Interviewer: How does an antibody grip a small bacterial 4Fe-4S ferredoxin-type domain, where greasy helical side chains lie beside charged groups and loops with exposed backbone?

The target is: MKKLTIDETYCKGCGLCVDACPKGLLALCEEINRLGFTPATISPENLEACVSCALCAQVCPDVAIRVAREVKEK

The starting antibody Fv is: VH: EVQLVQSGPEVKKPGASIKVSCRASGYTSTNYFITWVRQAPGQGLEWMGWIFLRIGKANSAQKFQGRVTMTTDTSTSTAYMEVRSLRSDDTAVYYCARLGNSLRSYGYYDYWGQGTLVTVSS VL: DIVMTQSPLSLPVTLGQPASISCRSSRGLVNFAGISLLNWFQQRPGQSPRRLIHNASNLDSGVPDRFSGSGSRTDFTLKISRVEAEDVGVYYCMQRRSTPKTFGQGTKVEIK

Folding the sequences together gives this model.
């Protein structure tokens, strides 16, 4: 499971998670999706830097963000 | 219209604590951050931290961690910022602010409290 | 911490003339989506601060269009195309790229 997952079908692009991230790892998409929103996103490079603090998920009013602890591969 | 009203000025001795309040009116949502910024006399602005009103989760600059506690009361739409173990160099005007950073969270407006002068002297 | 350095620290200007304020950051402020996470604030004498510019170049609502912002990565500029008496005050840049958020030292604008 990824350290951070954003469900685009729930995220309405309020930007609160972008502001909440202490490392500045999130951004809003530039283009409107099929639902008319600009959801939050994270680059693969920034996902590597995520420390799973879950602040982004906690502030999300759409409950669109899941955060997992680091998953070790066998 | 959104207004942020802060508690009045206070004079404190070193070692005491101060708790500054910031009450929001004219806005029904609790989905926003309150940012705390201070300004020593004749000096520039210093970011202290923020708190998310609905959940009461806060983040602050490392220099203040251990001495500063930020809390909220959602029933009164009020944020609080407490500084413990006050020193003379904590003398400053303390501001609360709500800063809009997204088109979707209703625009790019900011609202600032009037400031609370805290004077720490022996 | 990201250090923000403003220049000049004092800027006497003539009414009706342009003014320009520089801000430099110790680290790049552009995120992976190409957004520069740099804001500009104005503080008039005796007043609370007010944001003028968000994300380097976008005017906040209600801010006169004589204000403009530009720059990228580490070097940013705030311009006033024609200074008015009400523009007297101290101007601050602030990065919101990472915690703690940090301000520049301020640039005091005065009418000479």
């Amino acid at each position: 499971m990824k350290k951070l997952t954003i469900d685009e079908t729930y995220c309405k692009g309020c930007g609160l998670c972008v502001d909440a991230c202490p490392k500045g790892l999130l951004a809003l998409c530039e283009e409107i999706n099929r639902l008319g929103f600009t959801p939050a996103t994270i680059s693969p490079e920034n996902l590597e830097a995520c420390v799973s603090c879950a602040l982004c998920a906690q502030v999300c009013p759409d409950v669109a963000i899941r955060v997992a602890r680091e998953v070790k591969e066998k | 219209e959104v207004q942020l009203v802060q508690s009045g000025p206070e004079v404190k001795k070193p070692g005491a604590s101060i708790k500054v309040s910031c009450r929001a009116s004219g806005y029904t949502s609790t989905n926003y951050f309150i940012t705390w910024v201070r300004q020593a006399p004749g000096q520039g602005l210093e970011w202290m931290g923020w708190i998310f009103l609905r959940i009461g989760k806060a983040n602050s600059a490392q220099k203040f961690q251990g001495r500063v506690t930020m809390t909220t009361d959602t029933s009164t739409s009020t944020a609080y910022m407490e500084v413990r173990s006050l020193r003379s160099d904590d003398t400053a005007v303390y501001y609360c602010a709500r800063l809009g950073n997204s088109l979707r969270s209703y625009g790019y407006y900011d609202y600032w409290g009037q400031g609370t002068l805290v004077t720490v002297s022996s | 911490d990201i250090v923000m350095t403003q220049s000049p620290l004092s800027l006497p200007v003539t009414l009706g003339q342009p003014a320009s304020i520089s801000c430099r950051s110790s680290r790049g402020l552009v995120n992976f989506a190409g957004i520069s996470l740099l804001n500009w604030f104005q503080q008039r004498p005796g007043q609370s601060p007010r944001r003028l510019i968000h994300n380097a170049s976008n005017l906040d609502s209600g801010v006169p269009d004589r204000f403009s912002g530009s720059g990228s990565r580490t070097d940013f500029t705030l311009k006033i195309s024609r200074v008015e008496a009400e523009d007297v005050g101290v101007y601050y840049c602030m990065q919101r790229r990472s915690t703690p958020k940090t301000f520049g030292q301020g640039t005091k604008v005065e009418i000479k």

Designer: It has to cover the nonpolar patches while giving buried polar groups a partner. Every structure and binding outcome here comes from computation, with nothing measured. H: marks the heavy chain, L: the light chain, and bare residues belong to the target, with numbering sequential along each chain. The template is the best design so far.

Interviewer: The first round is L:F32L, in CDR-L1, where phenylalanine lies against L26, A27, T41, I42 and S43. Gain, loss or neutral?

Designer: A large predicted loss. The variant finds no reliable binding position. Leucine is still hydrophobic, but probably cannot span this loop surface as a flat ring does. The template stays.

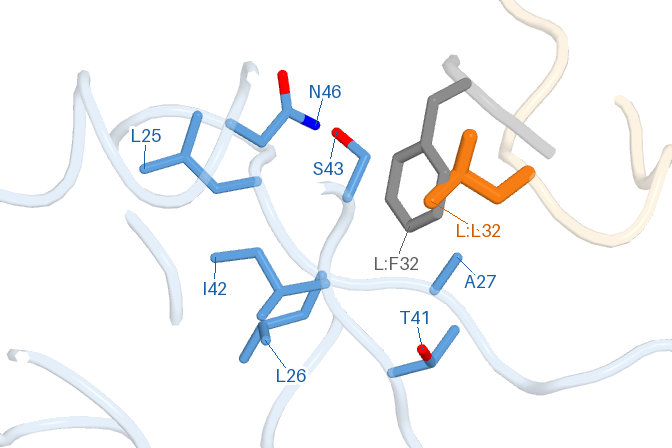
L:F32L near target L26, A27, T41, I42 and S43, with the old side chain gray, the new one orange and target residues blue. The close-ups each come from a single predicted structure, whose polar contacts are dashed; some don't hold up in repeat predictions, and the text doesn't count them.

Interviewer: H:F33L, in CDR-H1, replaces a ring touching L16, D19, A20 and V59. What happens to affinity?

Designer: There is no discernible predicted effect, so it is not kept. Leucine retains L16 and V59. H:R54 loses its hydrogen bond to the V59 backbone, but H:W50 reaches L55 and V59, and H:N31 reaches P61. Neighbors seem able to compensate for a smaller hydrophobe.

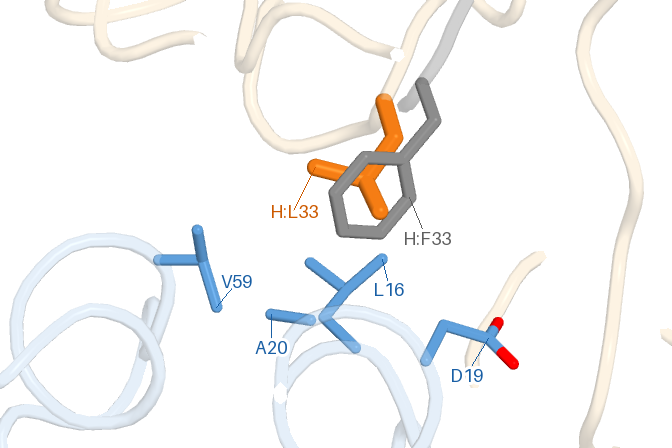
H:F33L with target L16, D19, A20 and V59.

Interviewer: Next come L:A33L and L:T99S together. The alanine grazes A27, L28 and E30, while the threonine, in CDR-L3, rests on P22 and bonds to it backbone to backbone. How does this variant bind?

Designer: More tightly than the template, by prediction, and both mutations carry forward. Leucine settles against A27, and serine preserves the P22 contacts. Better filling beside A27 is plausible, but neither mutation is tested alone, so neither gets the credit.

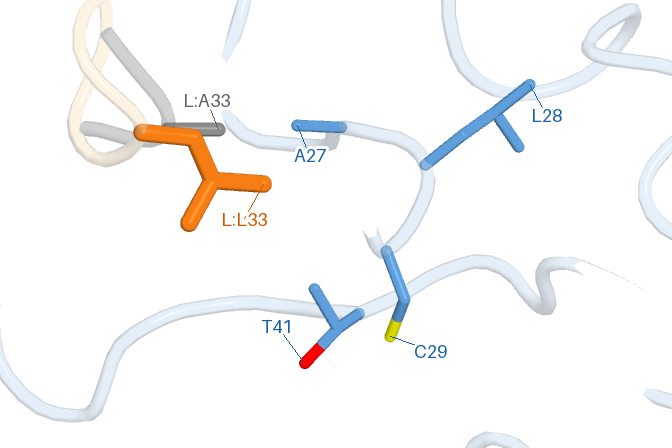
L:A33L with target A27, L28, C29 and T41.

Interviewer: L:R97L changes a CDR-L3 arginine that only brushes K23 and G24. How would you label it?

Designer: A predicted gain, making it the new template. The leucine's backbone hydrogen-bonds to that of G24. Since the side chain doesn't make that bond, its effect is presumably indirect: removing a positive charge near K23 may let the loop sit closer.

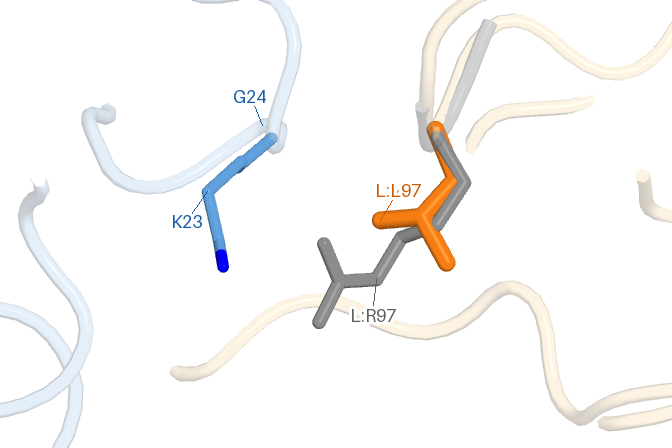
L:R97L with target K23 and G24.

Interviewer: L:F32Y adds a hydroxyl to the ring lying on L26, A27 and T41 through S43. What is the effect on affinity?

Designer: Predicted affinity decreases, and phenylalanine stays. Tyrosine hydrogen-bonds to the backbone of T41, I42 and S43 but loses L26. Those bonds may not repay the cost of stripping water from the hydroxyl and accommodating it.

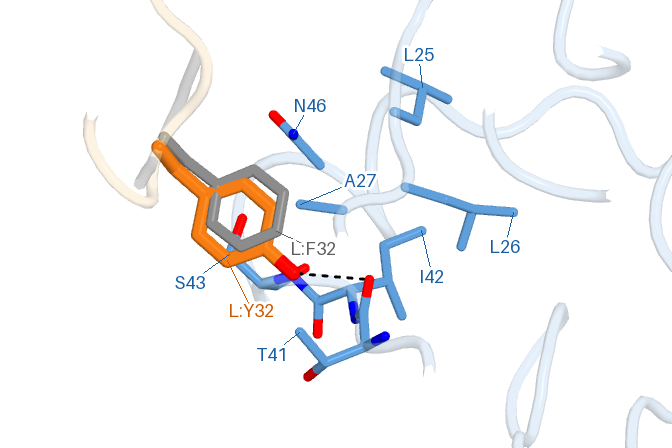
L:F32Y with target L26, A27, T41, I42 and S43.

Interviewer: Now H:F33N is paired with L:L33Y. The phenylalanine covers L16, D19, A20 and V59, and the leucine meets A27. How does that compare?

Designer: It is predicted to bind far more weakly and is dropped. No dependable complex emerges, so contacts can't explain it. Lost hydrophobic cover, crowding near A27, or both could be responsible.

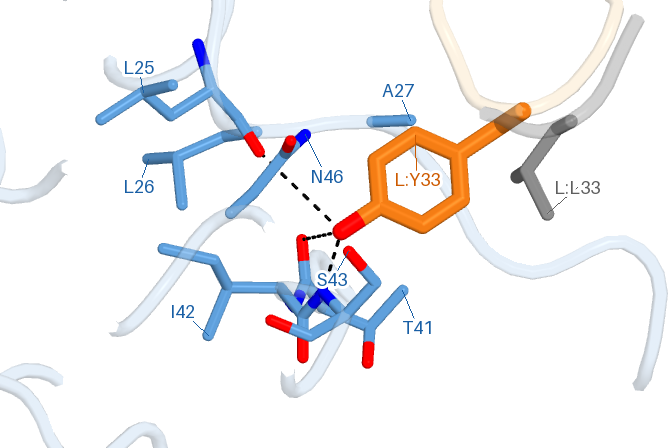
L:L33Y with target L26, A27, T41 and S43.

Interviewer: And H:F33N alone, replacing that same ring over L16, D19, A20 and V59?

Designer: A predicted loss, so the template stands. Asparagine hydrogen-bonds to D19 but gives up the nonpolar contacts, and H:W50 leaves A20 and L55 for D19. Since leucine is tolerated, hydrophobic character seems to be what counts. The loss is milder than the pair's, suggesting that L:L33Y adds harm of its own.

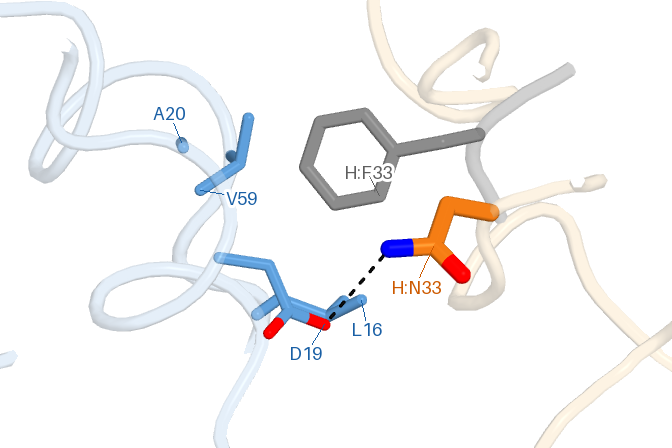
H:F33N with target L16, D19, A20 and V59.

Interviewer: In CDR-H2, H:F52H alters a ring pressed against L16 and V59. What does affinity do?

Designer: It falls sharply in the prediction, and the mutation is discarded. The model cannot place the antibody with confidence. Histidine is smaller and more polar, and these aliphatic side chains likely offer its nitrogens no partner.

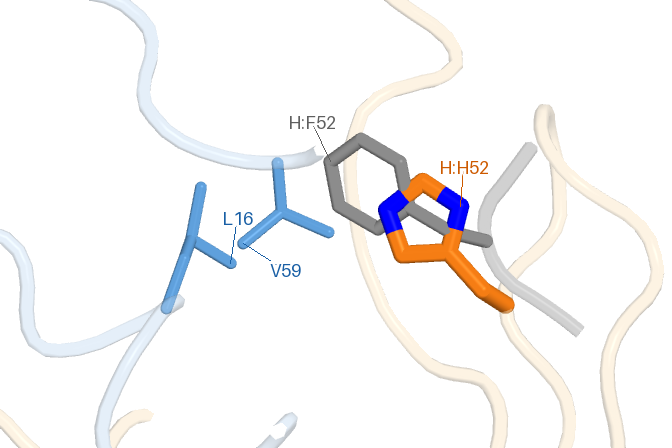
H:F52H with target L16 and V59.

Interviewer: How does H:F52V bind, with valine at that contact with L16 and V59?

Designer: More weakly than the template, in the model, so phenylalanine remains. Valine still touches both residues, but the surroundings shift. H:K57 gains a hydrogen bond to Q58, while H:R54 loses its bond to V59 and H:I55 leaves Q58. Together with histidine, this suggests the position needs both bulk and nonpolar character.

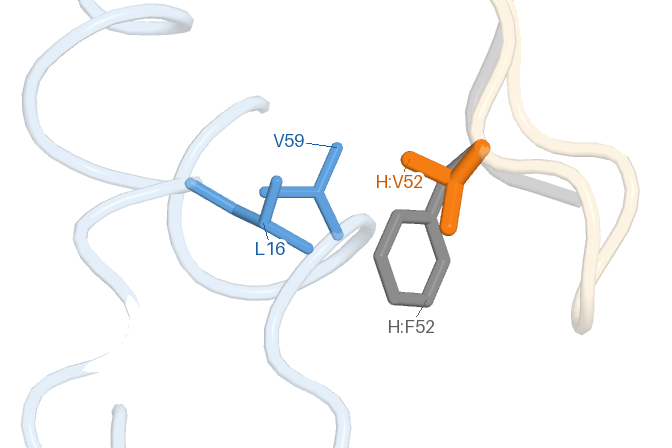
H:F52V with target L16 and V59, the old binder laid onto the new pose.

Interviewer: H:N101S, in CDR-H3, shortens a residue that leans on D19 and hydrogen-bonds to it. Gain, loss or neutral?

Designer: Neutral by prediction, and not adopted. Serine keeps the hydrogen bond without the extra packing, so a small donor appears sufficient.

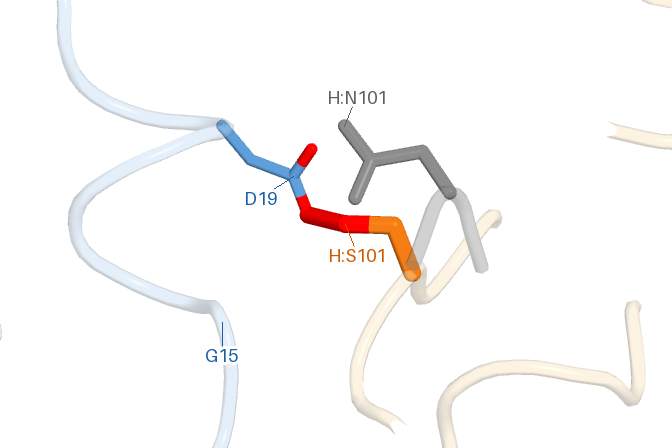
H:N101S with target G15 and D19.

Interviewer: H:F33H comes with L:L97F. One replaces the ring over L16, D19, A20 and V59, the other the leucine whose backbone bonds to G24. What is the effect?

Designer: Predicted affinity drops steeply, and neither is kept. There is no trustworthy arrangement to inspect. A polar ring could suit the hydrophobic patch poorly, or phenylalanine could crowd CDR-L3, but this round cannot separate them.

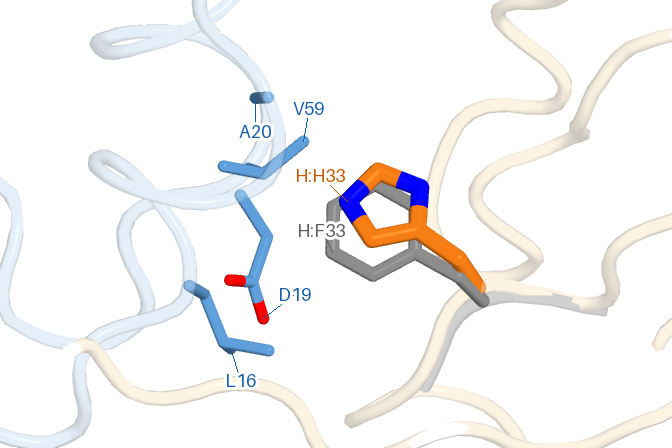
H:F33H with target L16, D19, A20 and V59, the variant laid onto the earlier design's pose.

Interviewer: H:K57V changes a CDR-H2 lysine lying against Q58. How does it compare with the template?

Designer: It is predicted to bind more tightly and becomes the template. Valine contacts L55 instead, and H:R104 picks up contact with C14. A compact hydrophobe probably extends the nonpolar helical contact better than a flexible, charged chain.

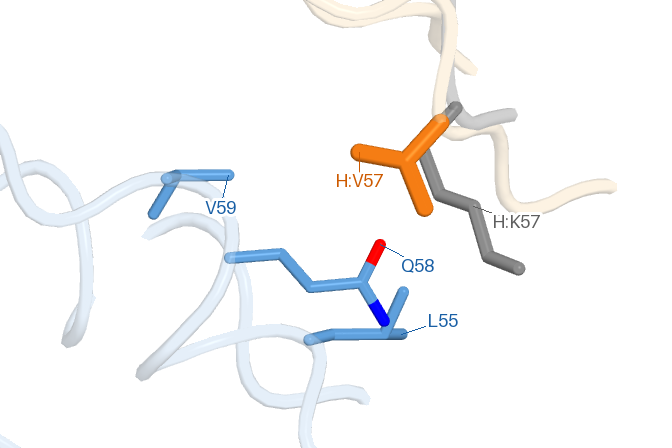
H:K57V with target L55, Q58 and V59.

Interviewer: What label goes on L:S98V, where serine touches K23?

Designer: Predicted neutral, so serine stays. Valine touches K23 too, and its extra carbon apparently finds nothing more to cover.

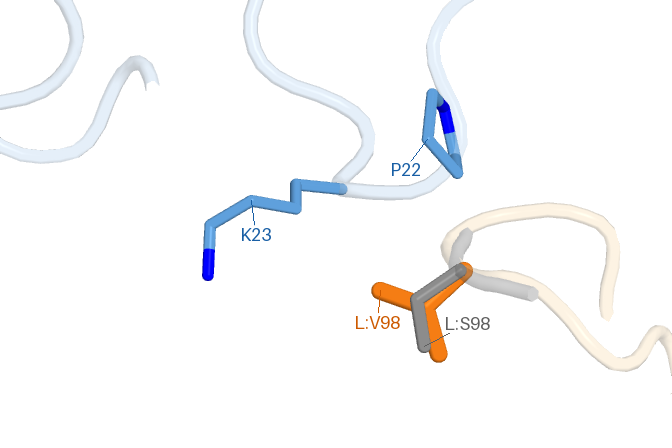
L:S98V with target P22 and K23.

Interviewer: Now H:F33L joins H:S102Y. The phenylalanine covers L16, D19, A20 and V59, and the CDR-H3 serine hydrogen-bonds to the C14 backbone. Does affinity change?

Designer: Not discernibly in the prediction, and the template holds. Leucine retains only V59. Tyrosine meets G15 and bonds to C14 through its own backbone. H:N101 loses D19 and H:R54 loses V59, while H:N31, H:W50 and H:F52 gain contacts. The changes may roughly cancel.

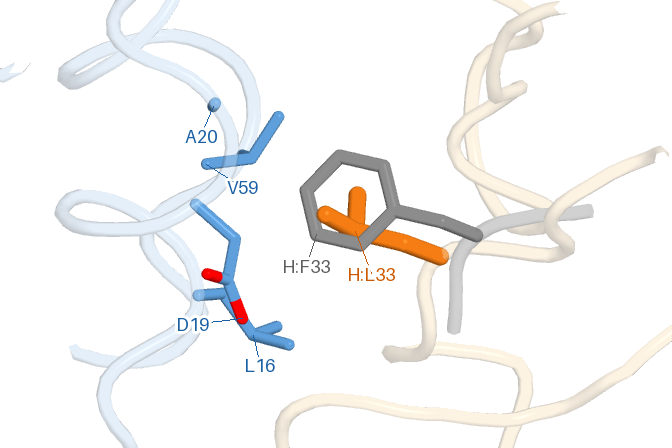
H:F33L with target L16, D19, A20 and V59.

Interviewer: H:N101S returns on the current template, where asparagine still touches and bonds to D19. How does it bind?

Designer: About as the template does, by prediction, so again it isn't kept. Serine holds the D19 bond, although H:S102 and H:R104 lose their contacts with C14. Those particular contacts seem dispensable.

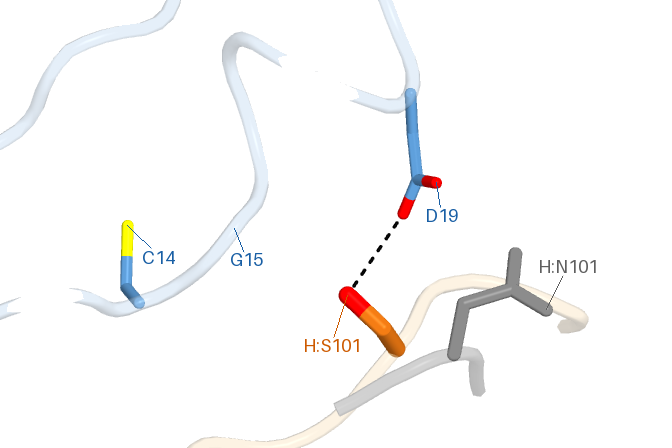
H:N101S with target C14, G15 and D19.

Interviewer: And H:S102Y alone, replacing the serine bonded to the C14 backbone?

Designer: Neutral in the prediction, leaving the template unchanged. Tyrosine gives up that bond and spreads over G15, V18, D19 and L28. H:S105 gains packing against C14 as H:R104 loses it. There is evidently room for a ring, whose contacts may merely offset what is lost.

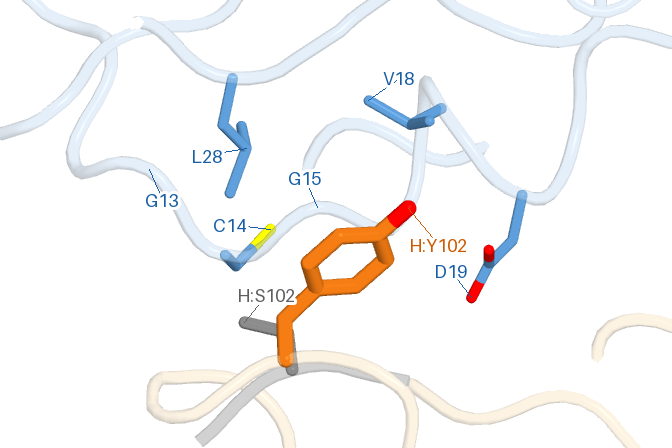
H:S102Y with target C14, G15, V18, D19 and L28.

Interviewer: Which design is best overall?

Designer: The one carrying L:A33L, L:T99S, L:R97L and H:K57V. It is predicted to bind far better than the start, though its modelled interface is only moderately confident.

Its sequence is: VH: EVQLVQSGPEVKKPGASIKVSCRASGYTSTNYFITWVRQAPGQGLEWMGWIFLRIGVANSAQKFQGRVTMTTDTSTSTAYMEVRSLRSDDTAVYYCARLGNSLRSYGYYDYWGQGTLVTVSS VL: DIVMTQSPLSLPVTLGQPASISCRSSRGLVNFLGISLLNWFQQRPGQSPRRLIHNASNLDSGVPDRFSGSGSRTDFTLKISRVEAEDVGVYYCMQRLSSPKTFGQGTKVEIK

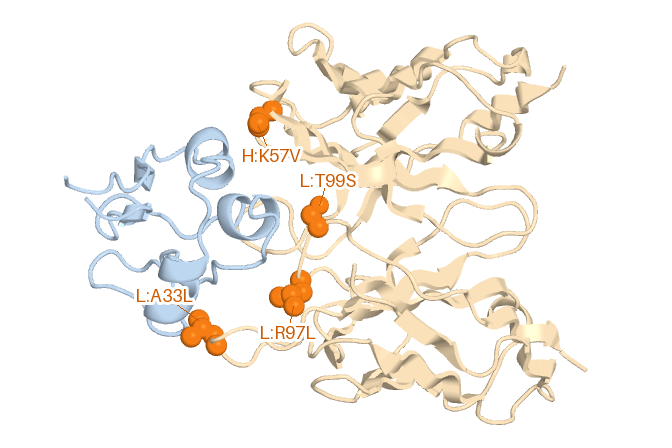
The whole final complex, with the target pale blue, the binder pale orange and side chains that differ from the start as orange spheres.

Interviewer: So what does this target want from a binder?

Designer: The predictions favor hydrophobic cover on two patches. On the helical one, that means phenylalanine at H:52 against L16 and V59, phenylalanine or leucine at H:33, and valine at H:57 beside L55. On the loop patch from L26 and A27 to S43, it means phenylalanine at L:32, with leucine at L:33 favored as tested alongside serine at L:99.

Between the patches, D19 takes a salt bridge from L:R96, which is never varied, and a hydrogen bond from asparagine or serine at H:101. CDR-L3 pairs its backbone with P22 and G24, with leucine preferred over arginine at L:97. Positions L:98 and H:102 tolerate the larger residues tried, without predicted benefit.

The predictions argue against shrinking the rings at L:32 or H:52, probably against tyrosine at L:33, and against putting polar groups on the hydrophobic patches, even where they make new hydrogen bonds.